The target is an Inovirus Gp2 family protein from Gammaproteobacteria.

Target sequence: MISQVNAMLTYHSKVILIRFDLRLYAYTVDNSVITKFNRILFKWLKRKYGLKRIGFMWCRELEKAKQQHYHYALMLDGHKVRHPHDILIKVKQIWNEQLQGSEFTPKRCYYNLKRDDYNSIARAIWRISYLAKTRGKGYKPSQTKNYGTSRIKPKSG

Starting nanobody, numbered sequentially along the chain: QVQLQESGGGLVQAGGSLRLSCAASGSISSDDPGGWYRQAPGKEREFVAAILPGGSLLYADSVKGRFTISRDNAKNTVYLQMNSLKPEDTAVYYCAVYDPLEDEQDYWGQGTQVTVSS

Predicted structure:
């Protein structure tokens, strides 16, 4: 997770990190819904903002009512995206209308990271660190991943 | 539901040391991120140090090598050992815990004053 924040900052001196939650009213066996969400969202993001790369991470959680949801962090070129407003509207449209879910936007839903501003980076890492909370514990294995991330390689030099 | 109480601040000469403590009460998981921020007069609150889930440690560049963050889970207490203190370290130091399960709440202490004289 931290590696994808760092990788994005090797390409862009500014990165915007956008936090939102994506809920379903049921449990699904696999993560095809989040894969479909990513495909629709990333196509739209590339068209609207001309983005060359999109960083993301999510973790899947099962609520007590056996409803699953995804904690999601999206990382974009901060020179091209300055405020998350239109993106969050689109996220809600895709998830709620096309995928029959319920999106939630936290009160503090975005962070502007600067490559050489450790306070900005540390604050964002603080906020997303709970996405890794269940990794590496003695959690019973499943056939389906509870975690997904972009695989952006750091820029050489 | 989470209450944080800092202690250990005070007046110290440059080059000296202090150890801050943050005792937490209420429902806190040992996996919740815990850390320290500081705010000098006329400046924004800035990050100092944190313990992340899994035990990873983060430090601001300005304090690396001088400050050490640690946690005693049995006492539900986070510590900040501050060595080689500089006048630039003068600030109110705040303990913070982030609990995503309580509506993504940040919990902050009342702050403890650290003053480093030249």
């Amino acid at each position: 997770m931290i590696s994808q924040v760092n990788a994005m900052l090797t390409y862009h001196s500014k990165v915007i990190l956008i936090r939102f939650d994506l809920r379903l009213y049921a449990y699904t066996v696999d993560n095809s819904v989040i894969t479909k969400f990513n495909r629709i969202l990333f196509k739209w993001l590339k068209r609207k903002y001309g983005l060359k790369r999109i960083g993301f991470m999510w973790c899947r959680e099962l609520e007590k009512a056996k409803q699953q949801h995804y904690h999601y962090a999206l990382m974009l070129d901060g020179h091209k995206v300055r405020h998350p407003h239109d993106i969050l509207i689109k996220v809600k449209q895709i998830w709620n209308e096309q995928l029959q879910g319920s999106e939630f936007t936290p009160k503090r839903c975005y962070y502007n990271l600067k490559r050489d501003d450790y306070n900005s980076i540390a604050r964002a890492i603080w906020r997303i660190s709970y996405l890794a909370k269940t990794r590496g514990k003695g959690y019973k294995p499943s056939q389906t991943k509870n975690y997904g991330t972009s695989r952006i390689k750091p820029k050489s030099g | 539901q989470v209450q944080l109480q800092e202690s250990g601040g005070g007046l110290v000469q440059a080059g000296g040391s202090l150890r801050l403590s943050c005792a937490a009460s209420g429902s806190i998981s040992s996996d919740d991120p815990g850390g320290w921020y500081r705010q000098a007069p006329g400046k924004e609150r800035e990050f100092v140090a944190a313990i992340l889930p899994g035990g990873s440690l983060l430090y601001a560049d300005s304090v690396k090598g001088r400050f050490t963050i640690s946690r005693d889970n049995a006492k539900n207490t986070v510590y900040l050992q501050m060595n080689s203190l500089k006048p630039e370290d003068t600030a109110v130091y705040y303990c913070a815990v982030y609990d995503p399960l309580e509506d993504e709440q940040d919990y902050w202490g009342q702050g403890t004053q650290v003053t480093v004289s030249s």

All structures and effects described here come from computation, not from experiment.

## Mutant 1: D106→K

This replacement reverses a charge in the binder's CDR3. The starting design, our reference, has no reliable pose on the target, so D106 has no assignable partner. Predicted affinity decreases. The mutant cannot be placed reliably either, leaving no contacts to explain the result.

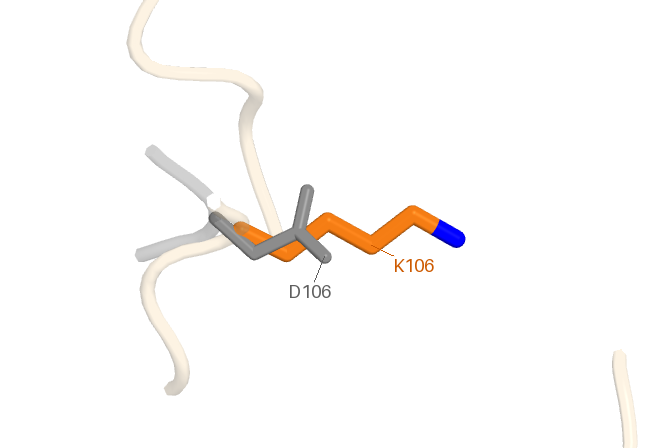
D106→K with the old binder laid onto the new pose, old side chain gray and new orange; target residues, blue in close-ups, are too distant to draw here. Only one of the repeated predictions is pictured each time, with dashes for its possible hydrogen bonds; the text follows the consensus of the predictions, so the two can differ.

## Mutant 2: P100→L

Leucine replaces a CDR3 proline whose contacts are unknown. The change is predicted to impair binding. The pose stays uncertain, so a freer backbone and a larger aliphatic side chain here seem insufficient to settle it.

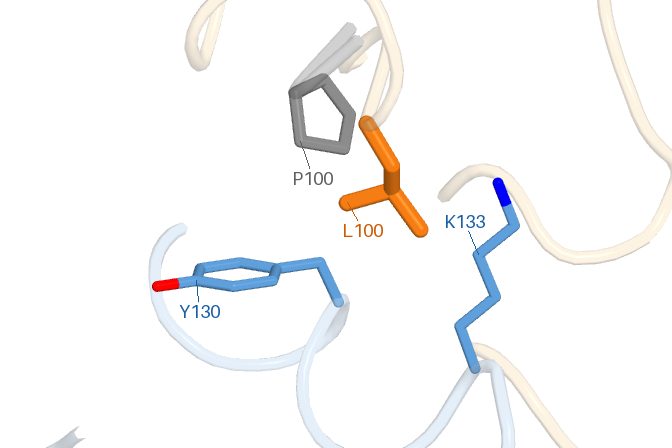
P100→L, with target Y130 and K133.

## Mutant 3: P33→V + D106→Y

A CDR1 proline becomes valine and the CDR3 aspartate becomes tyrosine, neither having a defined partner in the reference. The pair gives a predicted loss. No dependable pose emerges, and the two effects cannot be separated.

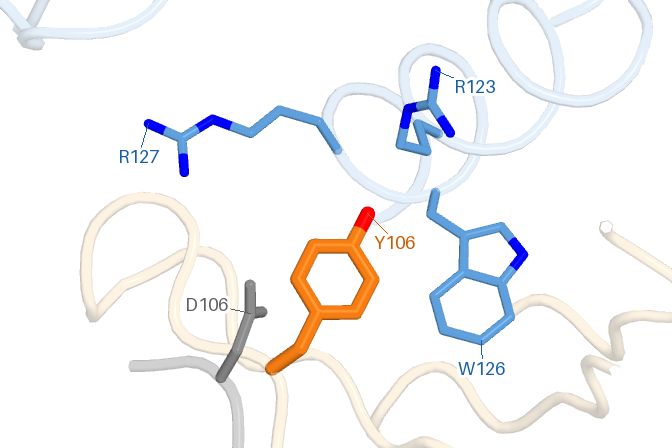
D106→Y, with target R123, W126 and R127.

## Mutant 4: P33→V + L52→H + E104→Y

Each of the binder's three CDRs takes one replacement, again at positions without established contacts. The combination is computed to be unfavorable. With the binder's placement still in doubt, there is no structural explanation to offer.

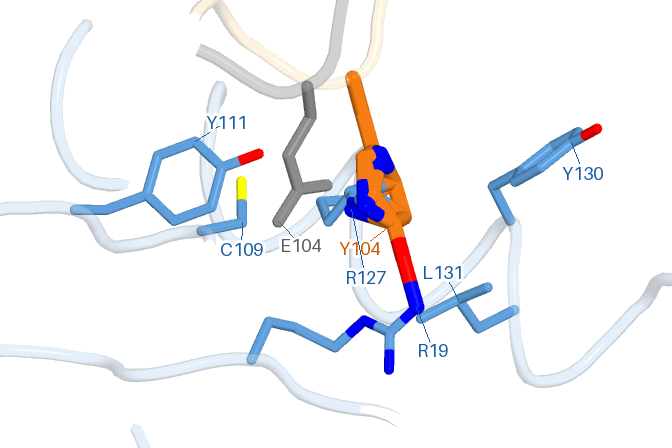
E104→Y with the old binder laid onto the new pose, among target residues including R19, R127, Y130 and L131.

## Mutant 5: G34→L + P53→N + P100→V

CDR1 gains bulk at a glycine, while CDR2 and CDR3 each give up a proline. What the old residues touch is unresolved. Predicted affinity falls, and the pose remains undefined. All three replacements alter backbone freedom, so loop shape may be involved.

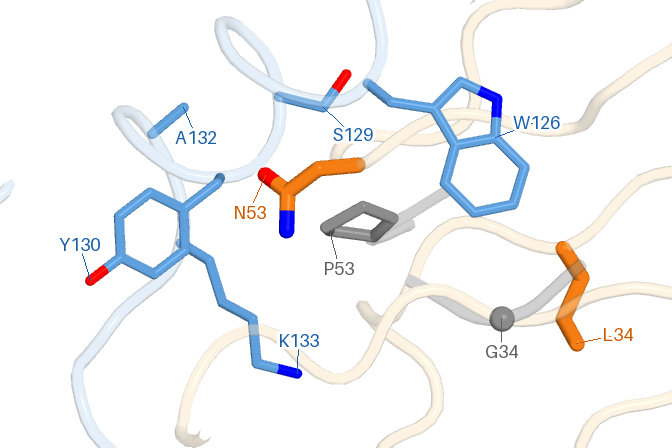
P53→N and G34→L, with target W126, S129, Y130, A132 and K133.

## Mutant 6: G35→L

The glycine at the end of CDR1, with no known target contact, becomes leucine. The result is a predicted loss, still without a trustworthy pose. A leucine may simply be hard to accommodate where there was no side chain.

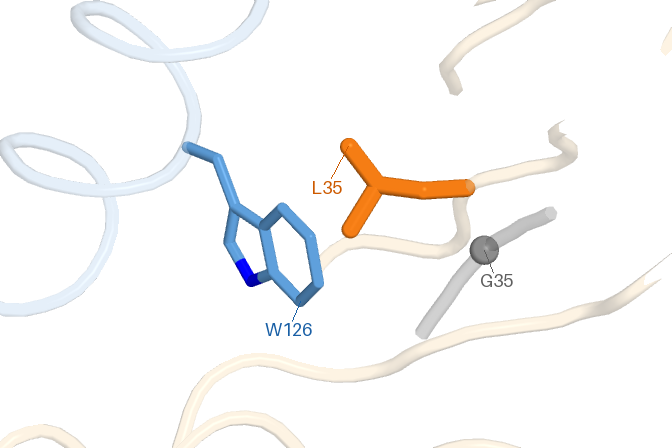
G35→L, with target W126.

## Mutant 7: P53→I + Y98→D

Isoleucine replaces the CDR2 proline, and a small acid replaces a CDR3 aromatic; neither old residue can be placed against the target. Together they are predicted to impair binding. The complex is too uncertain to say why, and the starting design remains the reference.

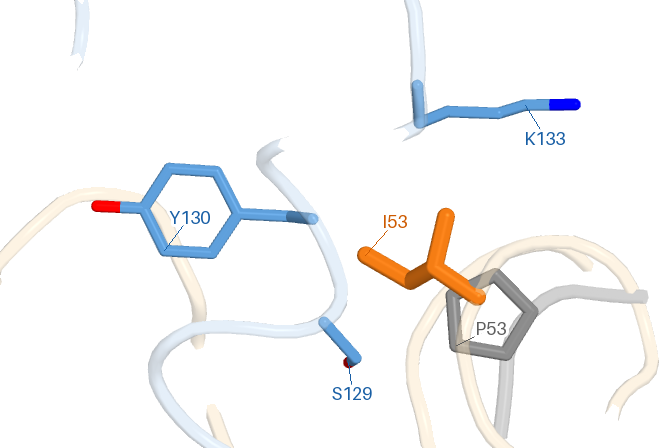
P53→I, with target S129, Y130 and K133.

## Mutant 8: P100→F

Binder P100, still without defined contacts, now becomes phenylalanine. Predicted affinity increases, and this mutant becomes the reference.

The binder now has a credible pose, with F100 lying against target R19 and H71 from the strands and Y130 and L131 from a helix. The ring probably anchors CDR3 where these elements meet, since a flat aromatic face suits other rings, a leucine and an arginine's guanidinium group alike. Leucine at the same position gave a predicted loss, which suggests that size and shape matter beyond hydrophobicity or removal of the proline.

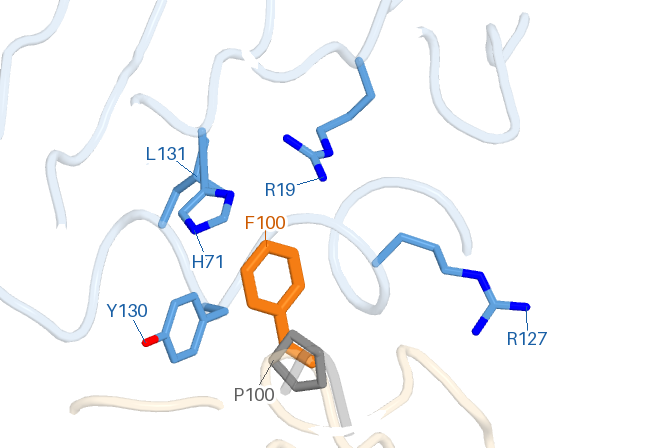
P100→F, with target R19, H71, R127, Y130 and L131.

## Mutant 9: L52→V + D106→T

In the new reference, L52 of CDR2 rests against target S129, while D106 hydrogen-bonds to target W126 and forms a salt bridge with R127. Changing them to valine and threonine brings a large predicted loss. The pose is no longer reliable. Threonine cannot keep the salt bridge and valine has less reach than leucine, so either could contribute.

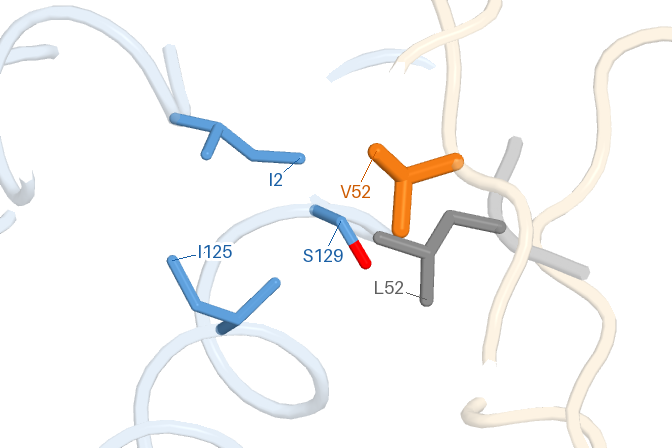
L52→V, with target I2, I125 and S129.

## Mutant 10: P33→F + L101→Y

Binder P33 sits against target W126, and L101 of CDR3 against target Y130. Making both aromatic is computed to be unfavorable. The new contacts cannot be read with confidence, but the larger rings may crowd places that the smaller residues already fill.

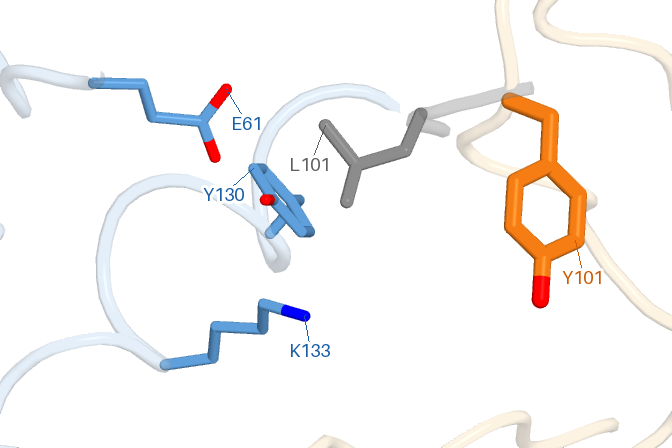
L101→Y with the mutant laid onto the earlier design's pose, showing target E61, Y130 and K133.

## Mutant 11: L58→W + V97→W + D106→Y

Large aromatics replace CDR2's L58, which contacts target A122 and I125; CDR3's V97, which grazes target W126; and D106, the polar partner of W126 and R127. Predicted affinity decreases, and the binder's position becomes uncertain. Excess bulk along the helix and removal of the salt bridge are both plausible causes.

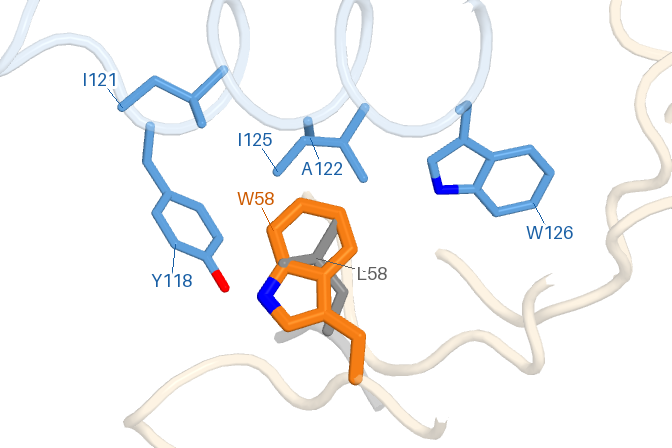
L58→W, with target Y118, I121, A122, I125 and W126.

## Mutant 12: Y98→H + E104→T

Both replacements are in CDR3. Y98 leans on target W126 and R127, and E104 forms a salt bridge with target R19 while lying near the like charge of D21. The pair is predicted to impair binding severely, and no clear pose survives. Histidine may cover the helix less well than tyrosine, and threonine cannot pair charges with R19, but their shares are unknown.

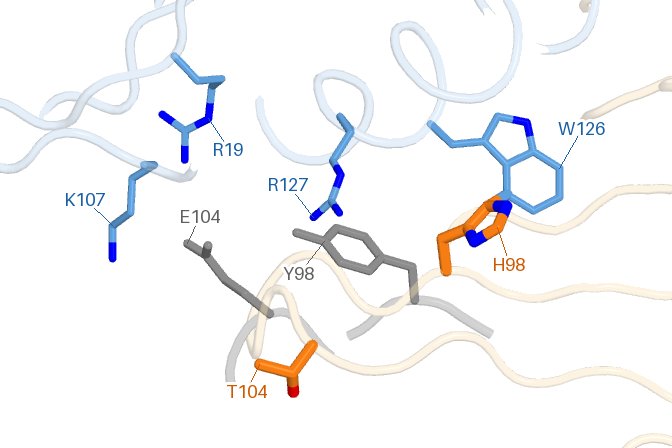
Y98→H and E104→T, with target R19, K107, W126 and R127.

## Mutant 13: L58→S + Y59→W

Binder L58, lying on target A122 and I125, shrinks to serine. Its neighbor Y59, which makes a backbone hydrogen bond to target Y118, grows to tryptophan. The outcome is a predicted loss, with an unresolved pose. Serine probably gives up nonpolar contact, although the tryptophan could also disturb this stretch.

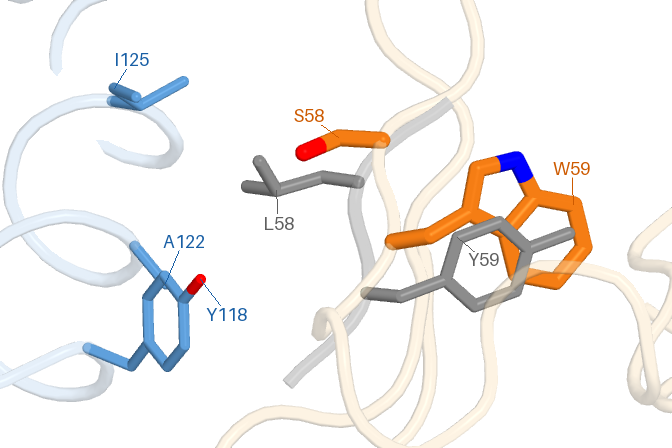
L58→S and Y59→W, with target Y118, A122 and I125.

## Mutant 14: G34→S + S56→T

G34 in CDR1 only brushes target W126, and S56 in CDR2 has no consistent target contact. Enlarging each a little gives a large predicted gain, and both replacements join F100 in the reference.

S34 still only brushes W126, and T56 just reaches target I2. Elsewhere, binder D31 now settles against target Y130. The light direct contacts hardly explain so large an effect. One or both replacements may steady the loops, for instance by removing glycine's flexibility from CDR1.

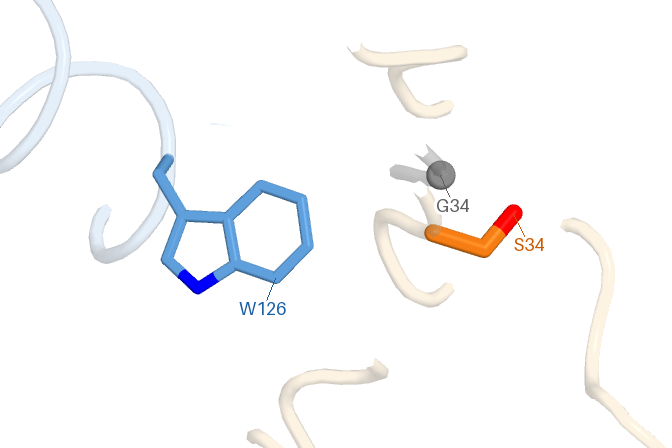
G34→S, with target W126.

## Mutant 15: D99→R + E102→R + E104→D

Two CDR3 acids with no persistent target contact become arginines, and a third is shortened. That residue, E104, pairs with target R19, lies near D21, rests on P106 and hydrogen-bonds to the backbone of K107. The set is predicted to improve binding, and all three replacements are carried into the reference.

Neither arginine finds a steady partner. D104 exchanges the glutamate's contacts for a backbone hydrogen bond to target R108, and binder D31 gains a salt bridge with target K133. Relief of repulsion near D21, a less negative loop or the new salt bridge might account for the result, but no single replacement can be credited.

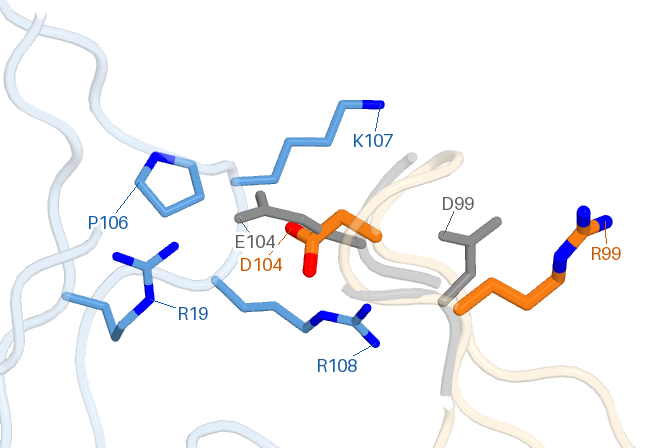
E104→D and D99→R, with target R19, P106, K107 and R108.

## Mutant 16: S34→T + Y98→R + F100→P

Binder S34, lightly touching target W126, gains a methyl group, and Y98, against W126 and R127, becomes arginine. F100, nestled among target R19, H71, Y130 and L131, reverts to proline. Predicted affinity drops sharply, and the binder can no longer be placed reliably. Removing the anchoring ring while putting a positive charge beside R127 is a likely explanation.

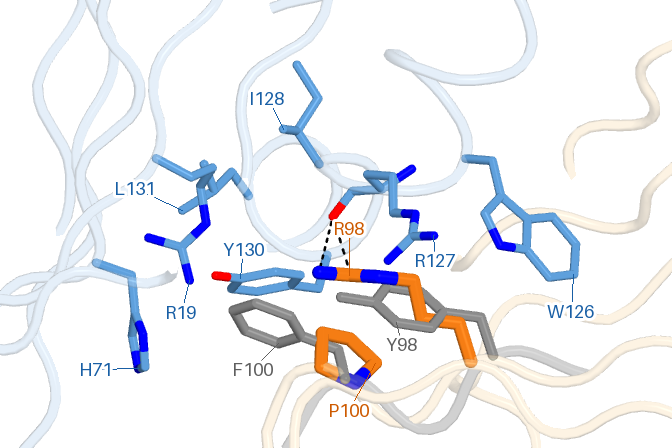
Y98→R and F100→P, with target residues including R19, H71, W126, R127 and Y130.

## Mutant 17: Y98→F + F100→P + Q105→V

Y98 loses its hydroxyl beside target W126 and R127, and F100, between the target's strands and helix, again reverts to proline. Q105 of CDR3, in glancing contact with target R108, becomes valine. This combination is computed to be unfavorable.

F98 keeps the tyrosine's partners, but P100 reaches only Y130, V105 has no lasting contact, and binder D31 no longer rests on Y130. The lost packing points to position 100 as the likeliest cause, though it is not isolated here.

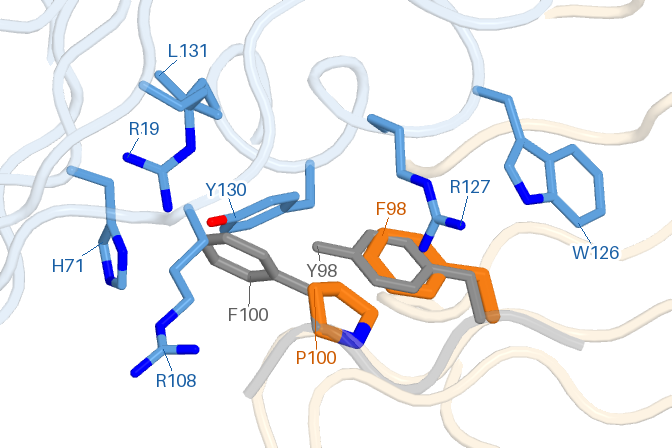
F100→P and Y98→F, with target R19, H71, R108, W126, R127, Y130 and L131.

## What this target wants from a binder

The best design is mutant 15, carrying G34→S + S56→T + D99→R + P100→F + E102→R + E104→D. It has a confidently modelled interface and a large predicted gain over the start.

Final sequence: QVQLQESGGGLVQAGGSLRLSCAASGSISSDDPSGWYRQAPGKEREFVAAILPGGTLLYADSVKGRFTISRDNAKNTVYLQMNSLKPEDTAVYYCAVYRFLRDDQDYWGQGTQVTVSS

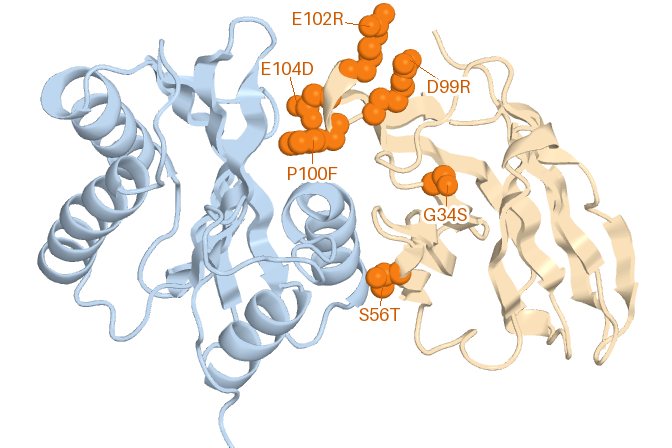
The whole final complex, target pale blue and binder pale orange, with side chains that differ from the start as orange spheres.

The predictions favor an aromatic ring at binder position 100, set against target R19, H71, Y130 and L131. Phenylalanine there is the only replacement with a predicted gain on its own, and leucine does not substitute for it.

They also favor broad, mostly nonpolar coverage of the target's helical surface. Binder P33, A50, A96, Y98 and framework Y37 surround target W126, while L52, P53 and L101 cover the region of target S129 and Y130. Binder L58 meets I125, and framework F47 and A60 rest on Y118. Acids at binder positions 106 and 31 pair with target R127 and K133, and F47, Y59 and D104 add backbone hydrogen bonds. Small hydroxyl residues at 34 and 56 are favored as a pair, and R99, R102 and D104 as a set.

The predictions argue against removing the ring at 100 and, less firmly because those replacements came in combinations, against giving up D106, putting histidine or a charged residue at 98, shrinking L52 or L58, or forcing large aromatics into positions 33, 58, 97 and 101.